# Fitting a minibinder to an archaeal thiolase-domain protein

Let's begin with a phenylalanine. It sits on a short, aromatic-rich helix of our target, a thiolase N-terminal domain-containing protein from Nitrososphaerota. Nearby lie a second helix, with leucines and charged residues, and a loop bearing more aromatic rings and an aspartate.

Here is the target: MIDLTIKISGTGFTKITDHWSKSLLDISVESAKQAISESNISPDMLIFANTLSSYSSSQENMSTIISEKLGLSNIDSFKIESSSCSGAMAVNVAHKLLSSNDIESVLVIGSEKMTDLSPSETIKATTLGESYEYTQFFGITMNSLYALFTRLYMENYNISSDDLSNFSVLSHKNSSSCKHAQFNREFSLDAINKSSIISSPLNMLNCSPIGDGSASVMLSKTNKSNFHDVNILSSISSNSSIDFYSRDNLLEFNSTANCLNKSLEKSKINLNDIDLLEVHDVVPAITANIIETMGFSDPGSATSDIISGKFDLNSKTSLSCSGGLKARGNPLSATGIYQIAEVTRQLQNRSHVDLQNKKIGLCHNMSGMDSNSVIHILGVAN

And here is the 64-residue minibinder we start from: MKKSYEEFEELDLKNMTFSEVYKIARYLAKNGYSKEEINLFLKLYMVANGVDKSAKETVEKYKQ

That phenylalanine is the target's F138, and the binder's third helix lies against it. Every structure and binding effect here is a computed estimate that experiments would have to confirm. We compare each design with the baseline, meaning the best design so far.

## Design 1: R26→E

R26, on the binder's second helix, forms a salt bridge with target D248 and hydrogen-bonds to the backbone of target R247. With R26→E, the binder is predicted to bind less tightly.

The glutamate finds no lasting partner. It cannot donate that hydrogen bond, and D248 probably repels it. We keep the arginine.

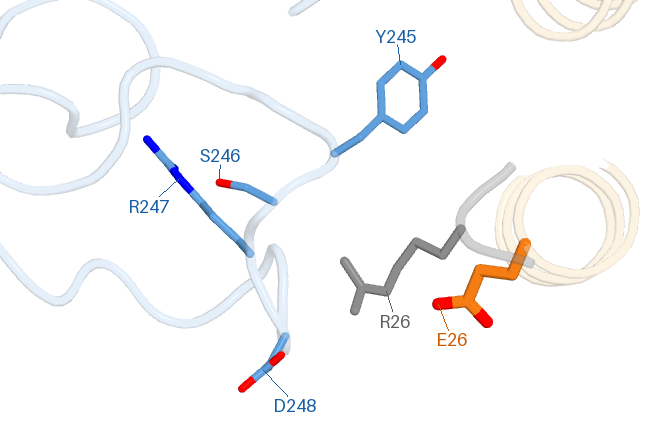
R26→E beside target residues Y245 to D248, with the old side chain gray, the new one orange and the target's residues blue. The close-ups each come from a single predicted structure, whose polar contacts are dashed; the text follows the consensus of the predictions, so the two can differ.

## Design 2: N49→E

N49, at the end of the binder's third helix, hydrogen-bonds through its backbone to target R151. Relative to the baseline, N49→E weakens the predicted association.

The glutamate does form a salt bridge with R151, but the next binder residues, G50 and V51, lose backbone hydrogen bonds to target S200 and S144. An exposed charge pair may be worth little in water. N49 stays.

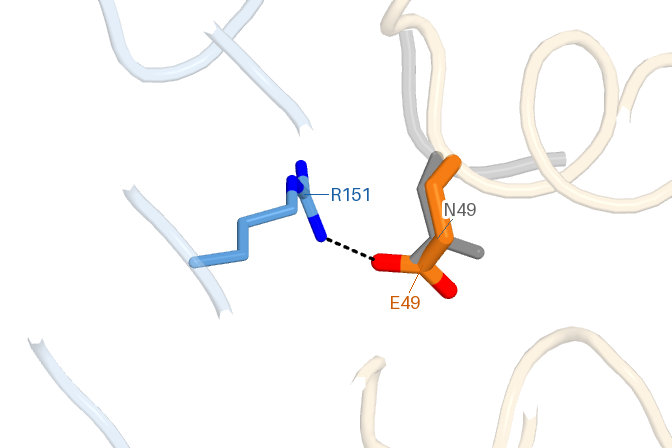
N49→E beside target R151.

## Design 3: F18→Y

F18, on the binder's second helix, rests against target L148 and L152, while its backbone bonds to target E155. Swapping in F18→Y is expected to leave a far weaker binder.

No reliable bound arrangement emerges, so we have no new contacts to inspect. Perhaps this greasy spot has neither room nor a partner for a hydroxyl. We keep F18.

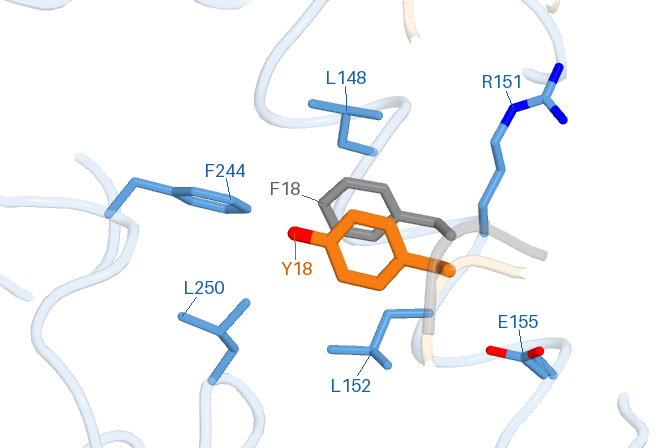
F18→Y among target L148, L152, E155 and F244.

## Design 4: N39→M

N39, on the binder's third helix, touches target F138 and hydrogen-bonds to target Y245 and the backbone of Y134. Against the baseline, N39→M likely wins on predicted binding.

Methionine gives up those hydrogen bonds and nestles among the rings of Y134, F138 and Y245. Such aromatic surroundings plausibly suit a flexible, nonpolar side chain better than an amide, even though binder K35 loses its salt bridge to target E133. This becomes our baseline.

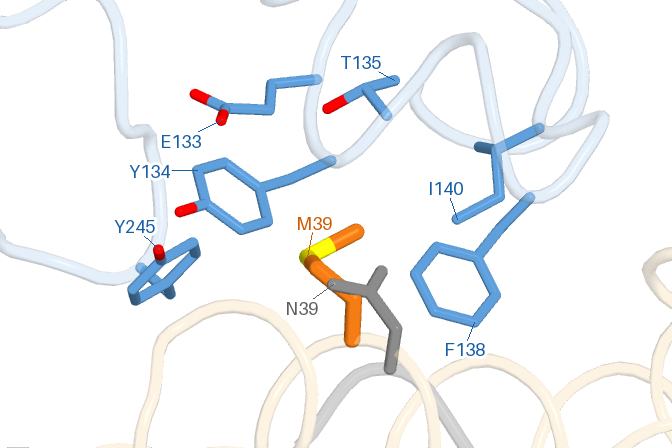
N39→M among target Y134, F138 and Y245.

## Design 5: N49→E

Now, with M39 in place, we return to binder N49 and its backbone bond to target R151. Predicted binding after N49→E deteriorates.

The salt bridge appears again, and binder G50 and V51 lose the same backbone bonds as before. A new hydrogen bond from binder D52 to target S144 apparently does not compensate. The baseline stands.

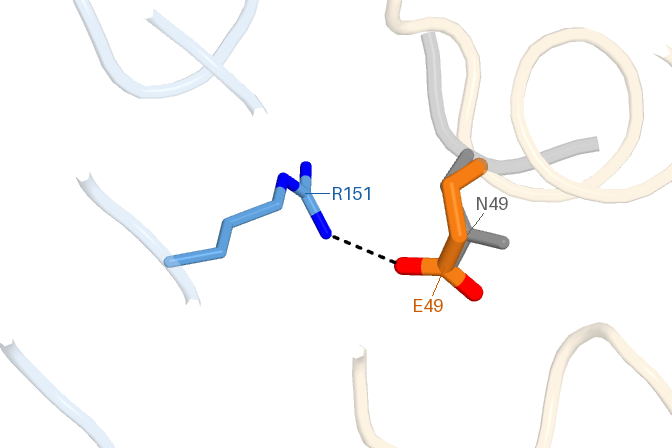
N49→E next to target R151.

## Design 6: K43→A

K43, one helical turn beyond M39 on the binder, hydrogen-bonds to the backbone of target F138. With K43→A, the modelled binder appears to hold the target more tightly.

Alanine simply sits against F138, but look at its neighbors. Binder M39 now reaches target T135, L40 meets target F138, and F244 of the target meets binder L42. Removing a long, charged side chain may let the helix settle closer. We carry A43 forward.

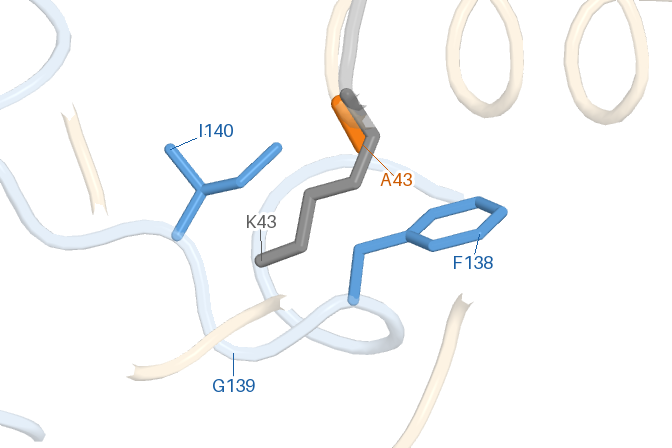
K43→A beside target F138, G139 and I140.

## Design 7: S19→A/E36→F/V51→Y

Binder S19 hydrogen-bonds to target E155 through both side chain and backbone, and binder E36 lies against target Y134 and F138. V51, in a binder loop, touches target S144, L148 and R151, with backbone bonds to S144 and S199. Relative to the baseline, S19→A/E36→F/V51→Y greatly weakens the predicted association.

A19 keeps only the backbone bond, while F36 adds contact with target F137. Y51 hydrogen-bonds to R151, but the backbone bonds from binder positions 49 to 51 disappear. The bulky ring may displace that loop, though we cannot single out one mutation. None is kept.

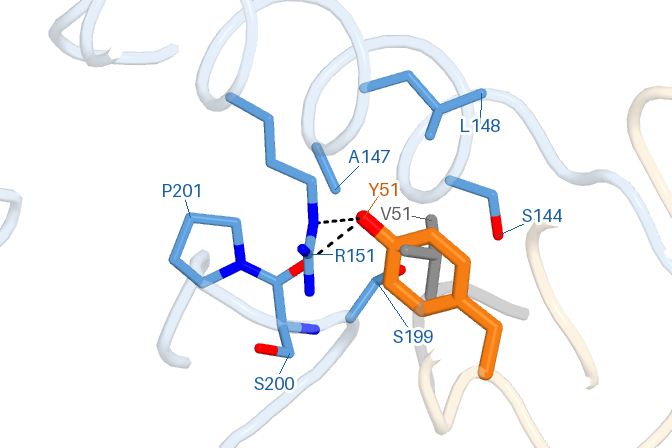
V51→Y among target S144, L148, R151, S199 and S200.

## Design 8: S19→E/Y22→L/L40→I

Binder S19, you recall, bonds to target E155. Binder Y22 lies against target F244, Y245 and L250 and hydrogen-bonds to the backbone of F244 and R247, while binder L40 touches target F138. Swapping in S19→E/Y22→L/L40→I should leave a much weaker binder, by prediction.

E19 puts a negative charge beside E155. L22 touches target L152 and L250 but has no hydroxyl to bond with the loop, and I40 still meets F138. Repulsion and lost hydrogen bonds are both plausible causes. We stay with the baseline.

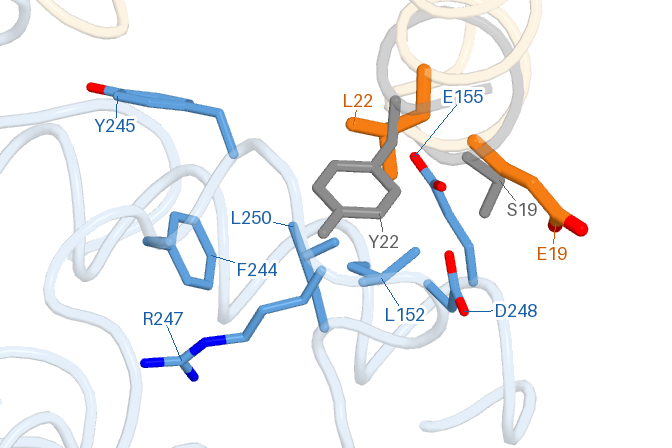
Y22→L and S19→E near target E155, F244, R247 and L250.

## Design 9: L42→F/A55→L/T58→R

Binder L42 touches target F244. On the binder's fourth helix, A55 only grazes target F138 and I140, and T58 rests on target F137 and F138. Against the baseline, L42→F/A55→L/T58→R likely wins on computed binding.

F42 spans F244 and Y245, and L55 covers target G139. R58 lies along F138 and G139 and hydrogen-bonds to the backbone of F137. The larger side chains seem to fill unused space, outweighing backbone bonds lost at binder G50 and V51. The credit belongs to the group, and all three enter the baseline.

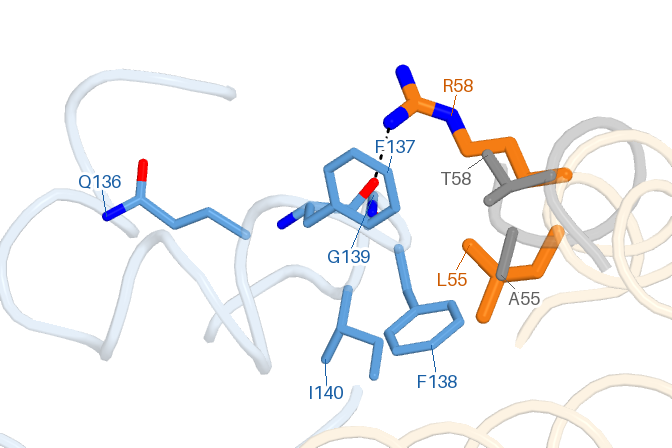
T58→R and A55→L beside target F137, F138, G139 and I140.

## Design 10: F18→L

Binder F18 now touches target F244 as well as L148 and L152. Predicted binding after F18→L deteriorates sharply.

Leucine keeps both target leucines and adds R151, but no longer reaches F244. Binder S19 loses its side-chain bond to target E155, and binder K30 its salt bridge to target D248. Taken with the tyrosine result, this suggests a spot closely fitted to phenylalanine, which we keep.

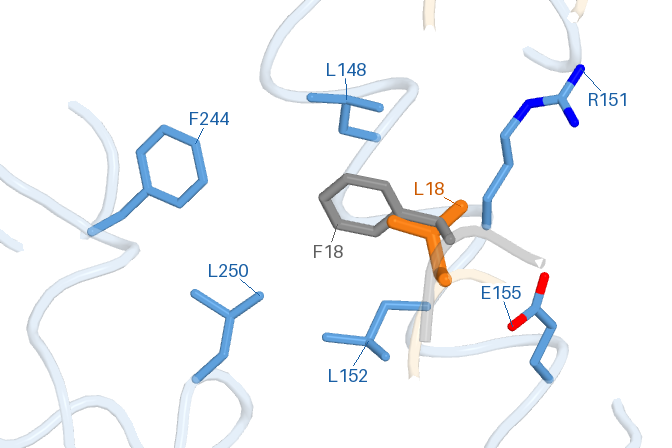
F18→L among target L148, R151, L152 and F244.

## Design 11: L40→M

L40, on the binder's third helix, leans on target F138. With L40→M, the binder is predicted to bind less tightly.

Methionine touches the same ring and nothing else shifts, so the contacts do not explain the loss. L40 stays.

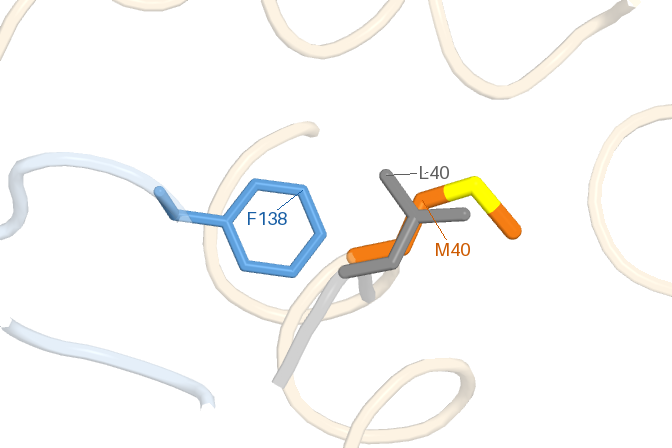
L40→M beside target F138.

## Design 12: N49→E

Binder N49 still makes its backbone bond to target R151. Relative to the current baseline, N49→E weakens the computed association.

The salt bridge forms, and this time no other contact changes. So the neighboring bonds lost earlier cannot be the whole explanation; the charge pair may simply be a poor trade for N49's own bond. We keep asparagine.

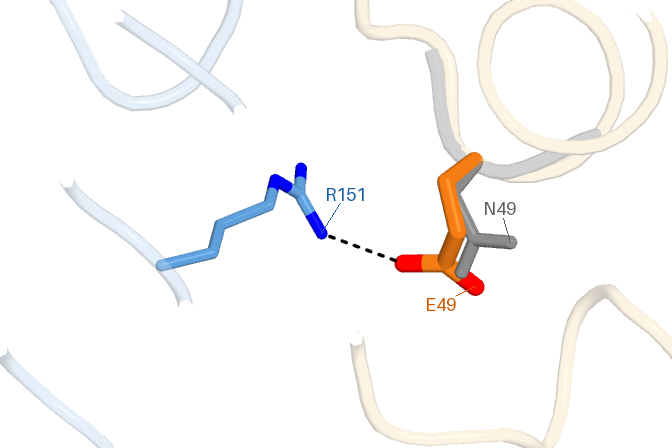
N49→E alongside target R151.

## Design 13: A43→R

In this baseline, binder A43 just brushes target I140. Swapping in A43→R is expected to leave a far weaker binder.

Arginine reaches target F138 and I140, but binder M39 loses F138, binder F18 loses target L152, and binder K35 loses some contact with target D243. As with lysine, a long, charged side chain here may prop the surfaces apart. A43 remains.

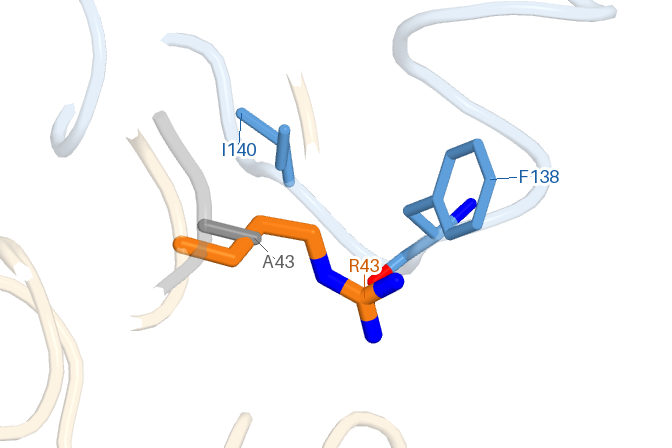
A43→R beside target F138 and I140.

## Design 14: K35→P/D52→G/Y62→F

K35, early in the binder's third helix, lies against target Y134 and Y245 and forms a salt bridge with target D243. Binder D52 scarcely meets target G139, and binder Y62 touches target F138. Against the baseline, K35→P/D52→G/Y62→F likely loses on predicted binding, and by a wide margin.

P35 retains only Y134, G52 has no lasting contact, and F62 adds target F137. Binder V51 also slips off target L148. The missing salt bridge or a loosened loop could be responsible, but we cannot separate them. None is carried forward.

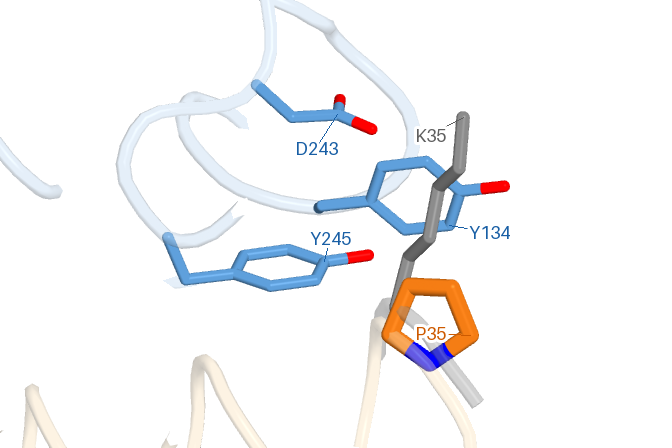
K35→P near target Y134, D243 and Y245.

## What this target wants

The best overall is design 9, which carries N39→M/L42→F/K43→A/A55→L/T58→R and is predicted to bind far better than our starting point.

Here is its sequence: MKKSYEEFEELDLKNMTFSEVYKIARYLAKNGYSKEEIMLFFALYMVANGVDKSLKERVEKYKQ

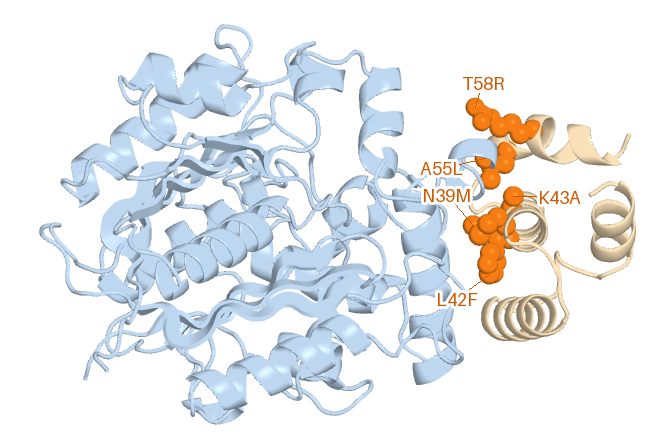
The whole final complex, with the target pale blue, the binder pale orange and the side chains that differ from the start as orange spheres.

So what do the predictions favor? First, nonpolar cover for the target's aromatic rings: methionine at binder position 39, leucine at 40 and a small residue at 43. They also favor F42, L55 and R58, at least as a set. Against the target's L148, L152 and F244, binder position 18 does best with phenylalanine.

Around that core, they favor arginine at binder position 26, facing target D248. Binder S19, Y22, K35 and V51 look worth preserving, though each is changed only alongside other mutations.

They disfavor glutamate at binder positions 26 and 49, long charged side chains at 43, and even modest substitutions at 18. In these models, a new salt bridge is no guarantee of a gain, while a snug fit around the target's F138 and Y245 accompanies every improvement.